# Sequence changes in a minibinder against GTP cyclohydrolase 1

The target was GTP cyclohydrolase 1 from Porphyromonas gingivalis.

Target sequence: MTEIEKEEACSRLQQHYAQVLSLLGEDPKREGLLKTPLRVAKAMQFLTKGYNEDPEAILRAAMFEEDYQQMVIVKDIDFFSMCEHHMLPFFGKAHVGYIPNRYITGLSKLPRVVDVFARRLQVQERLTTQIKECIQNTLNPLGVIVVIEAQHMCMQMRGVEKQNSLTTTSDFTGAFEESTTREEFLNLIGRRR

Starting binder sequence: RDEFFEMLLDFVENADPDNPEKAFFAYLAMLAAAMANPKYGVDTPEYKEFNRAFDEFMKKYDR

Predicted starting complex, target first:
């Protein structure tokens, strides 16, 4: 998407968000809301830009051969996403591990892949599986594991304070089918006690 | 003020203009709260404080 196309989409989004305010019974021209259509348009455009990115290409760009066959782990990856059911935000940590089989990638690329999938309308289970499948299909490792821990903010936004629940999802392939291999991963990301 | 508001304000005040994700996420979360909860309505001091912080971030981001 070109810069001109992004600006045109942003302008159209602003018009639609102003209409949303009016239809909800507000005045989009009043001072407190005057900039709201622009702010929302820019924020939504950024948080959905993963639709225009190719995560497999991101991994391939730093892919090289290496004879390393132990776990590679990137933990505590921050992510921010939007739930597709109500378009409400959720956010949390992703923990990604793989055991190479000839190919590794730059460590900074794993957080980038997480961002590509998170910057979409999402379901946490699908976010988990998409990251796993992308890594498996691109690097062809001996195994992949992805664990996501997230807060879904719908209750906090409605004034239900102290909603502390974390929703955890996991998915894995290959070598991580063995429970001792998964336990090693969990120990290394600090989930024992 | 509550922990939810303080978290969102922190995301904006500590956002890097070159990595705006936290600020944009916080804005969408705060707007949703303002629409759902009178405690955070658009005329409240809390909402106005948040929007001033976000506007300062946007000045840096749009430069």
């Amino acid at each position: 998407m070109t810069e001109i196309e992004k600006e045109e989409a942003c302008s159209r989004l602003q018009q639609h968000y102003a209409q949303v305010l009016s239809l909800l019974g507000e005045d989009p021209k009043r001072e407190g809301l005057l900039k709201t259509p622009l702010r929302v348009a820019k924020a939504m455009q950024f948080l959905t830009k993963g639709y225009n990115e190719d995560p497999e290409a991101i991994l391939r760009a730093a892919m090289f051969e290496e004879d390393y066959q132990q776990m590679v782990i990137v933990k505590d990856i921050d992510f921010f996403s939007m739930c597709e059911h109500h378009m409400l935000p959720f956010f949390g940590k992703a923990h990604v591990g793989y055991i190479p089989n000839r190919y590794i990638t730059g460590l900074s690329k794993l957080p980038r892949v997480v961002d590509v999938f998170a910057r979409r309308l999402q379901v946490q289970e699908r976010l988990t599986t998409q990251i796993k499948e992308c890594i498996q299909n691109t690097l062809n490792p001996l195994g992949v594991i992805v664990v996501i821990e997230a807060q879904h903010m719908c209750m906090q936004m409605r004034g239900v304070e102290k909603q502390n629940s974390l929703t955890t999802t996991s998915d894995f392939t290959g070598a991580f089918e063995e429970s001792t291999t998964r336990e090693e991963f969990l120990n290394l990301i600090g989930r024992r006690r | 003020r509550d922990e939810f508001f303080e978290m969102l304000l922190d995301f904006v005040e500590n956002a890097d203009p070159d990595n705006p994700e936290k600020a944009f996420f916080a804005y969408l979360a705060m707007l949703a709260a303002a629409m759902a909860n009178p405690k955070y309505g658009v005329d409240t001091p809390e909402y106005k404080e948040f929007n001033r912080a976000f506007d300062e971030f946007m000045k840096k981001y749009d430069r």

All structures, and the effect of every sequence change, were inferred from computer predictions rather than measured.

1. With E21S and F25V, both in helix 2 of the binder, predicted affinity rose. E21 had formed a salt bridge with target R119, but also lay near the like charge of target D115. S21 hydrogen-bonded to R119 without that repulsion, and binder N19 gained a hydrogen bond to the same arginine. F25 had spread across target F80, P89, F90, F91 and M153, whereas the smaller V25 sat against L47, F80 and P89. Relief of repulsion and a better fit in this hydrophobic patch may both have contributed, although the changes were not tested separately. This variant became the reference.

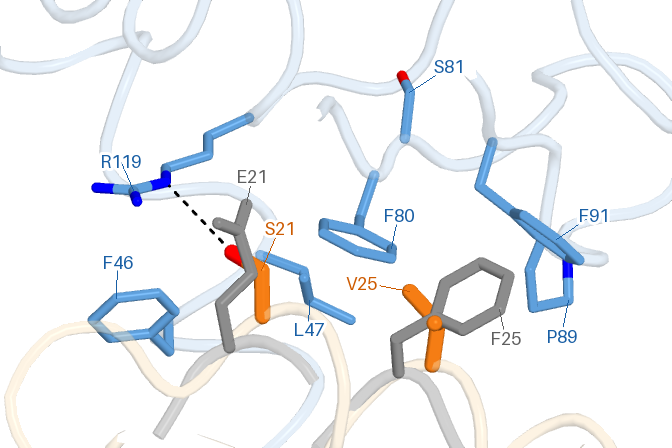
F25V and E21S near target F46, L47, F80, P89, F91 and R119, with old side chains in gray, new ones in orange and target residues in blue. Each close-up shows one of several predicted models, with close polar atoms joined by dashes; the discussion ignores those that don't recur across predictions.

2. The combination of E3K in helix 1 and M35E in helix 2 was predicted to be neutral. E3 had only grazed target Q163, and M35 had only grazed target L24. Neither replacement made a steady contact, which suggested that both positions were too peripheral for these changes in charge to matter. The reference was retained.

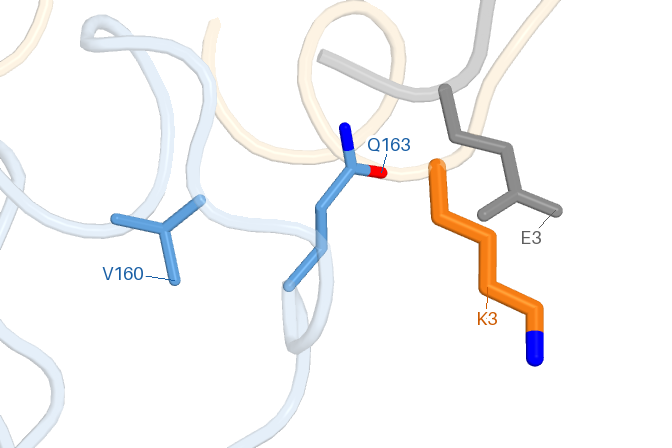
E3K, shown with target V160 and Q163.

3. The variant carrying S21Q and V25F in helix 2 was expected to be a weaker binder than the reference. Q21 kept the hydrogen bond to target R119 and also reached target F46, while F25 traded target L47 for F90 and F91. Elsewhere, binder N19 lost its hydrogen bond to R119 and binder A29 lost touch with target M153. Because glutamine is uncharged, repulsion from target D115 could not explain this result. The larger side chains may instead have altered how the helix sat on the target. Neither change was kept.

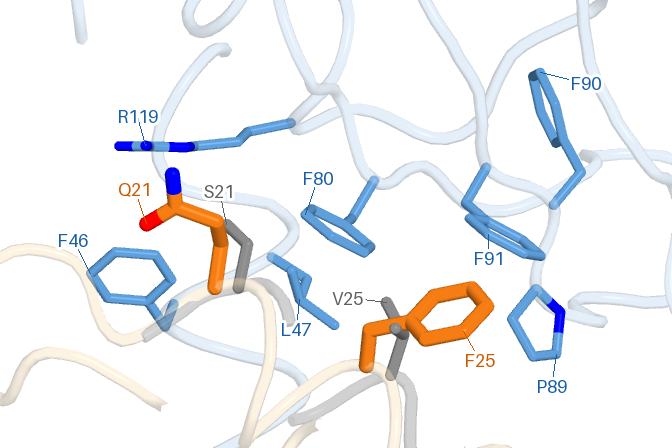
V25F and S21Q, shown with target F46, L47, F80, P89, F90, F91 and R119.

4. F11Y in helix 1, paired with K22R in helix 2, came out behind in the prediction. Y11 lay against target F80 and F91, as F11 had. R22 preserved the lysine's contact with F80 and added a salt bridge to target D78, so the contacts did not explain the decline. Placing a tyrosine hydroxyl beside a nonpolar surface may have carried a cost, but its effect could not be separated from that of the arginine. The reference stood.

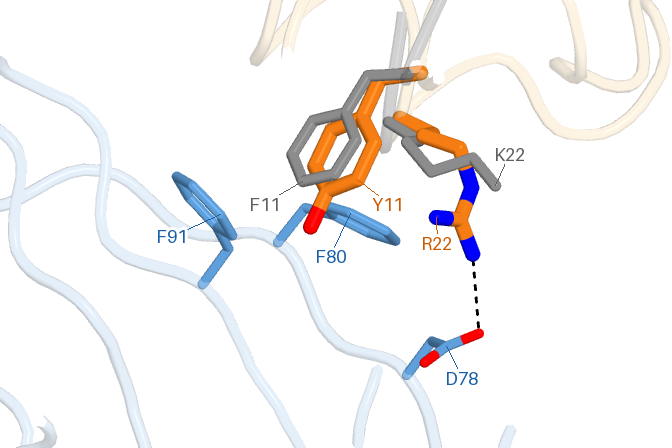
F11Y and K22R beside target D78, F80 and F91.

5. When V25R and L28E were introduced into helix 2, predicted binding was far weaker. In the reference, V25 rested on target L47, F80 and P89, and L28 fitted among target V40, A43, M44 and M82. The variant could not be placed on the target with confidence, so no new contacts could be assigned. The likely cause was the introduction of charged groups at the hydrophobic center of the interface, where they would have to shed water with little compensation. The variant was discarded.

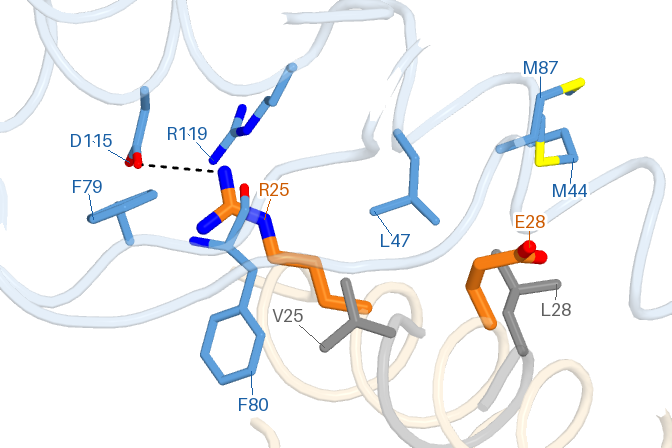
L28E and V25R, shown with target M44, L47, F79, F80, M87, D115 and R119.

6. F11L in helix 1 and A36I in helix 2 together left predicted affinity about the same. L11 still met target F91 but no longer reached F80. I36 made firm contact with target M157, which the alanine had only brushed. A small loss and a small gain may have cancelled, or neither may have mattered much. The reference was unchanged.

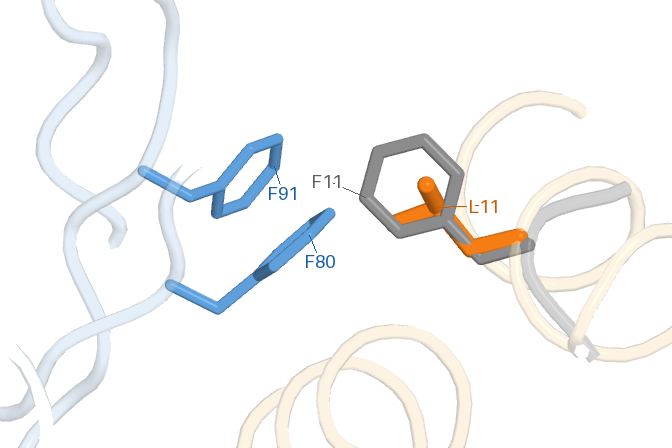
F11L beside target F80 and F91.

7. A29Y in helix 2, combined with V42A in the following loop, was predicted to be deleterious. A29 had touched only target M153. Y29 extended to target P89 and F91 and formed hydrogen bonds to Q156 and the backbone of M153, but binder F4 lost contact with target M157 and binder L28 with target V40. In the loop, A42 gave up the valine's faint contact with target L33. The bulky ring may have disturbed neighboring packing, or the shorter loop residue may have been responsible. In either case, the added hydrogen bonds did not yield a net gain, and the variant was dropped.

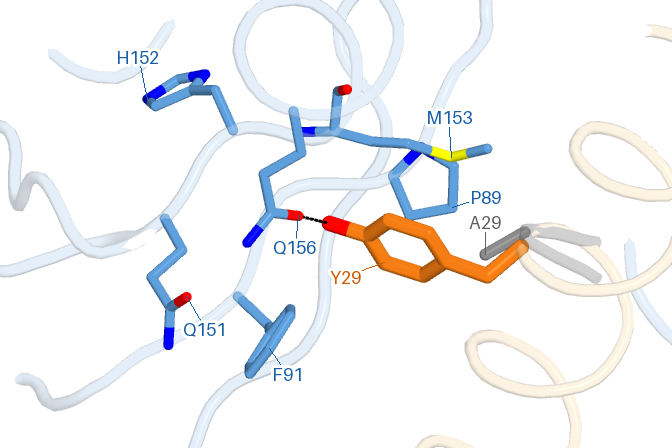
A29Y among target P89, F91, Q151, H152, M153 and Q156.

8. The variant with V42L in the loop and N51D in helix 3 came out ahead in the prediction. V42 had only skimmed target R30 and L33, whereas the longer L42 settled against L33. N51 had hydrogen-bonded to target R39, and D51, similar in size but negatively charged, turned that interaction into a salt bridge. Binder V25 also gained contact with target F91, and binder Y27 with target V40. Both changes plausibly improved an existing contact while adding little bulk, though their separate contributions were unknown. This variant became the new reference.

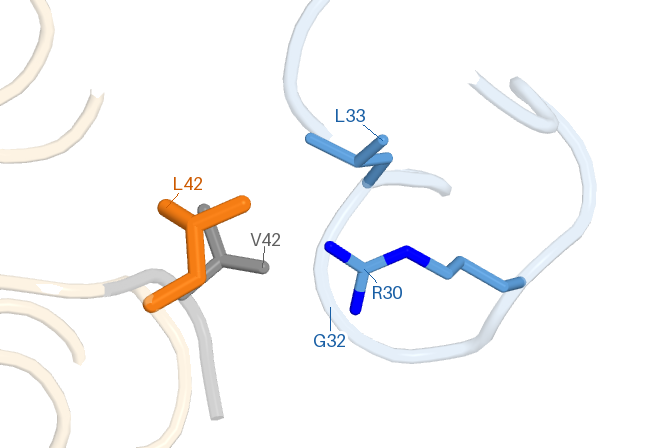
V42L near target R30, G32 and L33.

9. Predicted binding was essentially unchanged by F11M in helix 1 together with N19D in the loop before helix 2. The flexible, nonpolar M11 preserved the contacts with target F80 and F91. D19 replaced the hydrogen bond to target R119 with a salt bridge, but it also brought a negative charge close to target D115. Attraction and repulsion may have offset each other at this site. The changes were not carried forward.

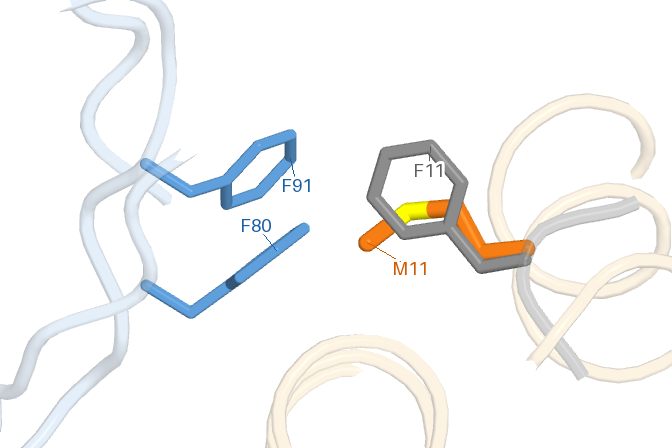
F11M beside target F80 and F91.

10. F11M, this time with A53L in helix 3, was again predicted to be neutral. M11 contacted target F80 and F91 as before, and position 53 had no steady contact with the target as either alanine or leucine. This was therefore a more direct indication that methionine could stand in for F11, and that an aromatic ring was not required there. The reference was retained.

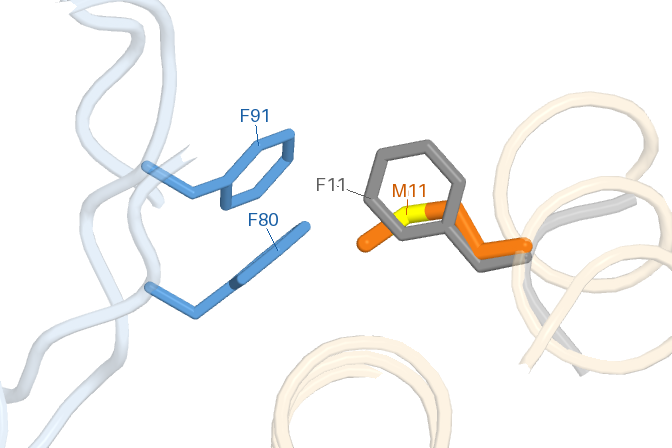
F11M, shown with target F80 and F91.

11. With S21E and V25A in helix 2, predicted affinity fell. E21 recovered its original salt bridge with target R119 and its contact with F46, but also its proximity to target D115, and binder N19 again lost its hydrogen bond to R119. A25 still touched target F80 and P89 but fell short of L47 and F91. Together with variants 1 and 3, this suggested that valine filled the site better than a smaller or a larger residue, although position 21 had changed in each comparison as well. Neither change was adopted.

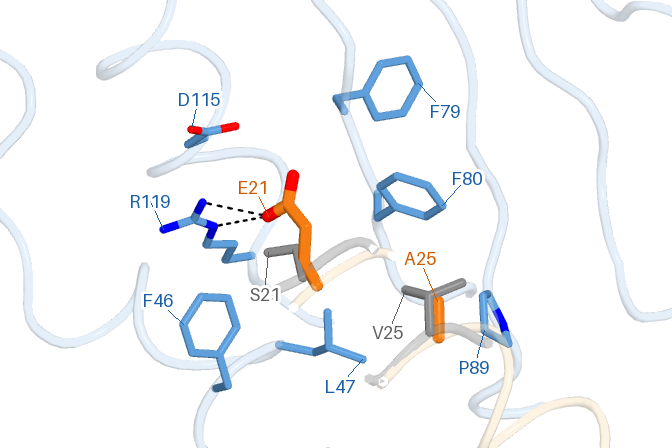
S21E and V25A, shown with target F46, L47, F79, F80, P89, D115 and R119.

12. N19Y in the loop and K22W in helix 2 gave a variant expected to be a much weaker binder. Y19 made no steady contact, forfeiting the asparagine's hydrogen bond to target R119. W22 kept the contact with target F80 and also pressed against D78, but binder S21 lost its own hydrogen bond to R119 and binder F11 came away from F80. The large rings probably disrupted both the polar contacts at this edge and the adjacent packing. The reference stood.

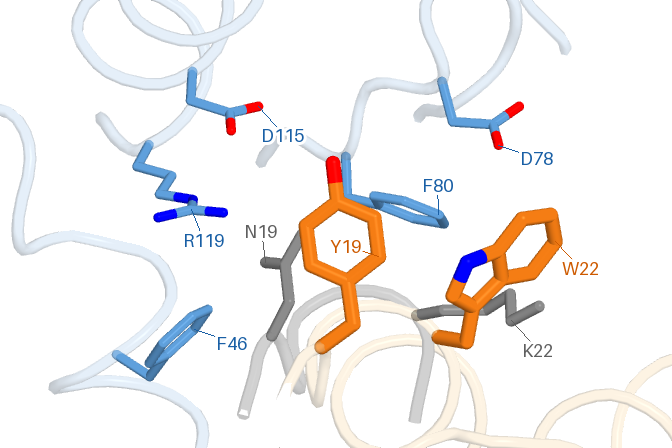
K22W and N19Y near target F46, D78, F80, D115 and R119.

13. The pairing of E3I in helix 1 with P20Y at the start of helix 2 led to weaker predicted binding. Neither E3 nor I3 had a steady contact with the target, and Y20 lay against target F46 just as P20 had, so the contacts offered no clear explanation. Proline often suits the first turn of a helix, and its removal may have loosened the segment that presented N19 and S21, but an effect of I3 was not excluded. The variant was set aside.

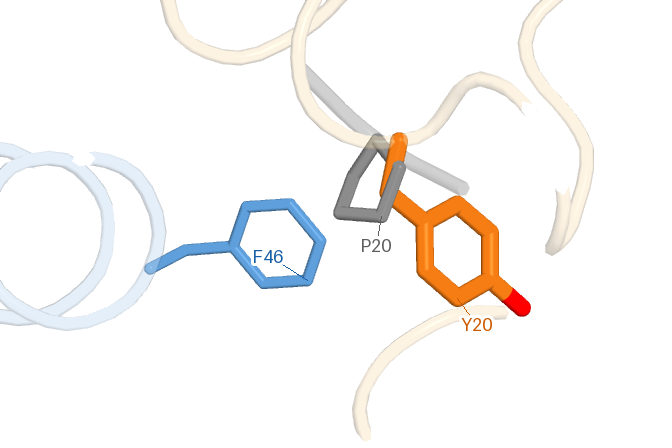
P20Y beside target F46.

14. F11V in helix 1 together with A33Y in helix 2 was predicted to be strongly deleterious. V11 reached neither target F80 nor F91, and Y33 did not keep the alanine's contact with target M157. The losses spread further: binder F4 left target M153, binder M7 left target F91, and binder N19 no longer hydrogen-bonded to target R119. Valine may have been too short for position 11, and tyrosine too large for position 33, with either defect possibly shifting the binder. Both changes were rejected.

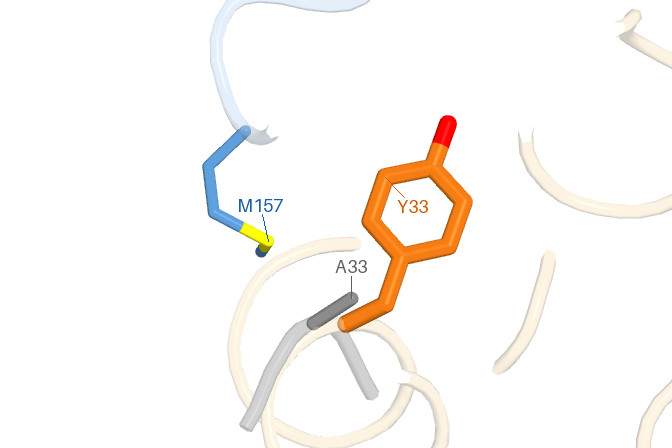
A33Y, shown with target M157.

15. E3A and F11L, both in helix 1, made little difference to predicted affinity. Position 3 remained without a steady contact. As in variant 6, L11 touched target F91 but not F80, and here binder V25 also lost contact with F91. Leucine thus appeared to be an adequate substitute for F11 even without A36I. The reference was unchanged.

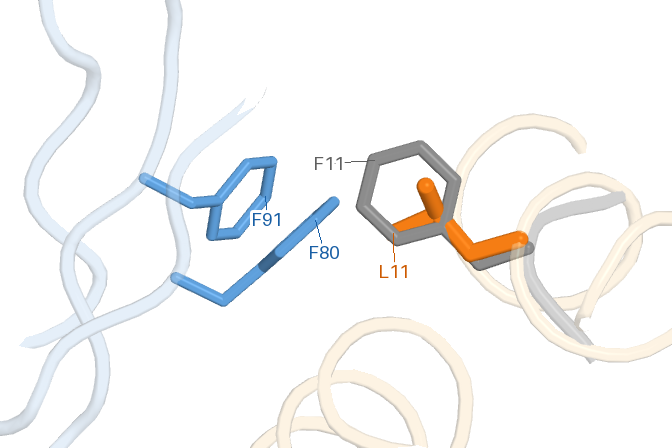
F11L beside target F80 and F91.

The best design overall was variant 8, which carried E21S, F25V, V42L and N51D. It had a confidently modelled interface and was predicted to bind far more strongly than the starting design.

Final binder sequence: RDEFFEMLLDFVENADPDNPSKAFVAYLAMLAAAMANPKYGLDTPEYKEFDRAFDEFMKKYDR

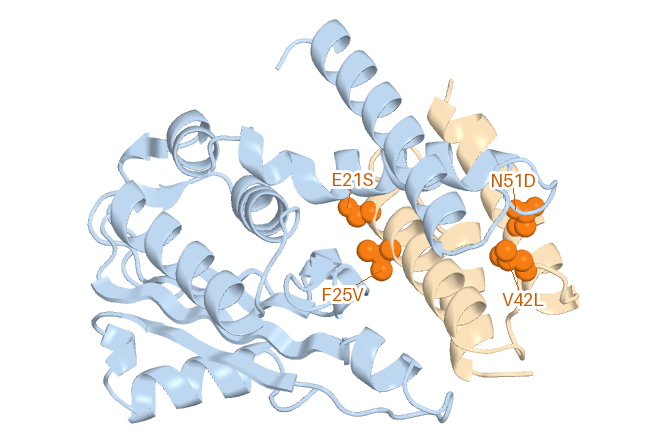
The whole final complex, with the target in pale blue, the binder in pale orange and the side chains that differ from the start as orange spheres.

Taken together, the predictions favored a nonpolar helix 2 face, with binder F24, V25 and L28 covering target V40, A43, F46, L47, F80, M82, P89 and F91. The preferred designs had a medium-sized side chain at binder position 25 and kept alanine at 29 and 33, opposite target M153 and M157. Binder position 11, facing target F80 and F91, accepted phenylalanine, methionine or leucine, and F4 and M7 extended this nonpolar surface. Leucine at binder position 42 suited target L33.

Around this center, the predictions favored polar groups matched to the local charge. Acidic residues suited the target's basic edge, where binder D43 paired with target R30, D51 with R39, D55 with K35 and R39, and D62 with K42. Target R119 had D115 as a neighbor, and small, neutral hydrogen-bonding residues at binder positions 19 and 21 served it well, while acids there brought no evident gain. Because the changes were made in pairs, these assignments remained inferences. On that basis, the features to avoid were charges at binder positions 25 and 28, very short side chains at 11 and 25, and large aromatic rings at 19, 20, 22, 25, 29 and 33, even where they added contacts.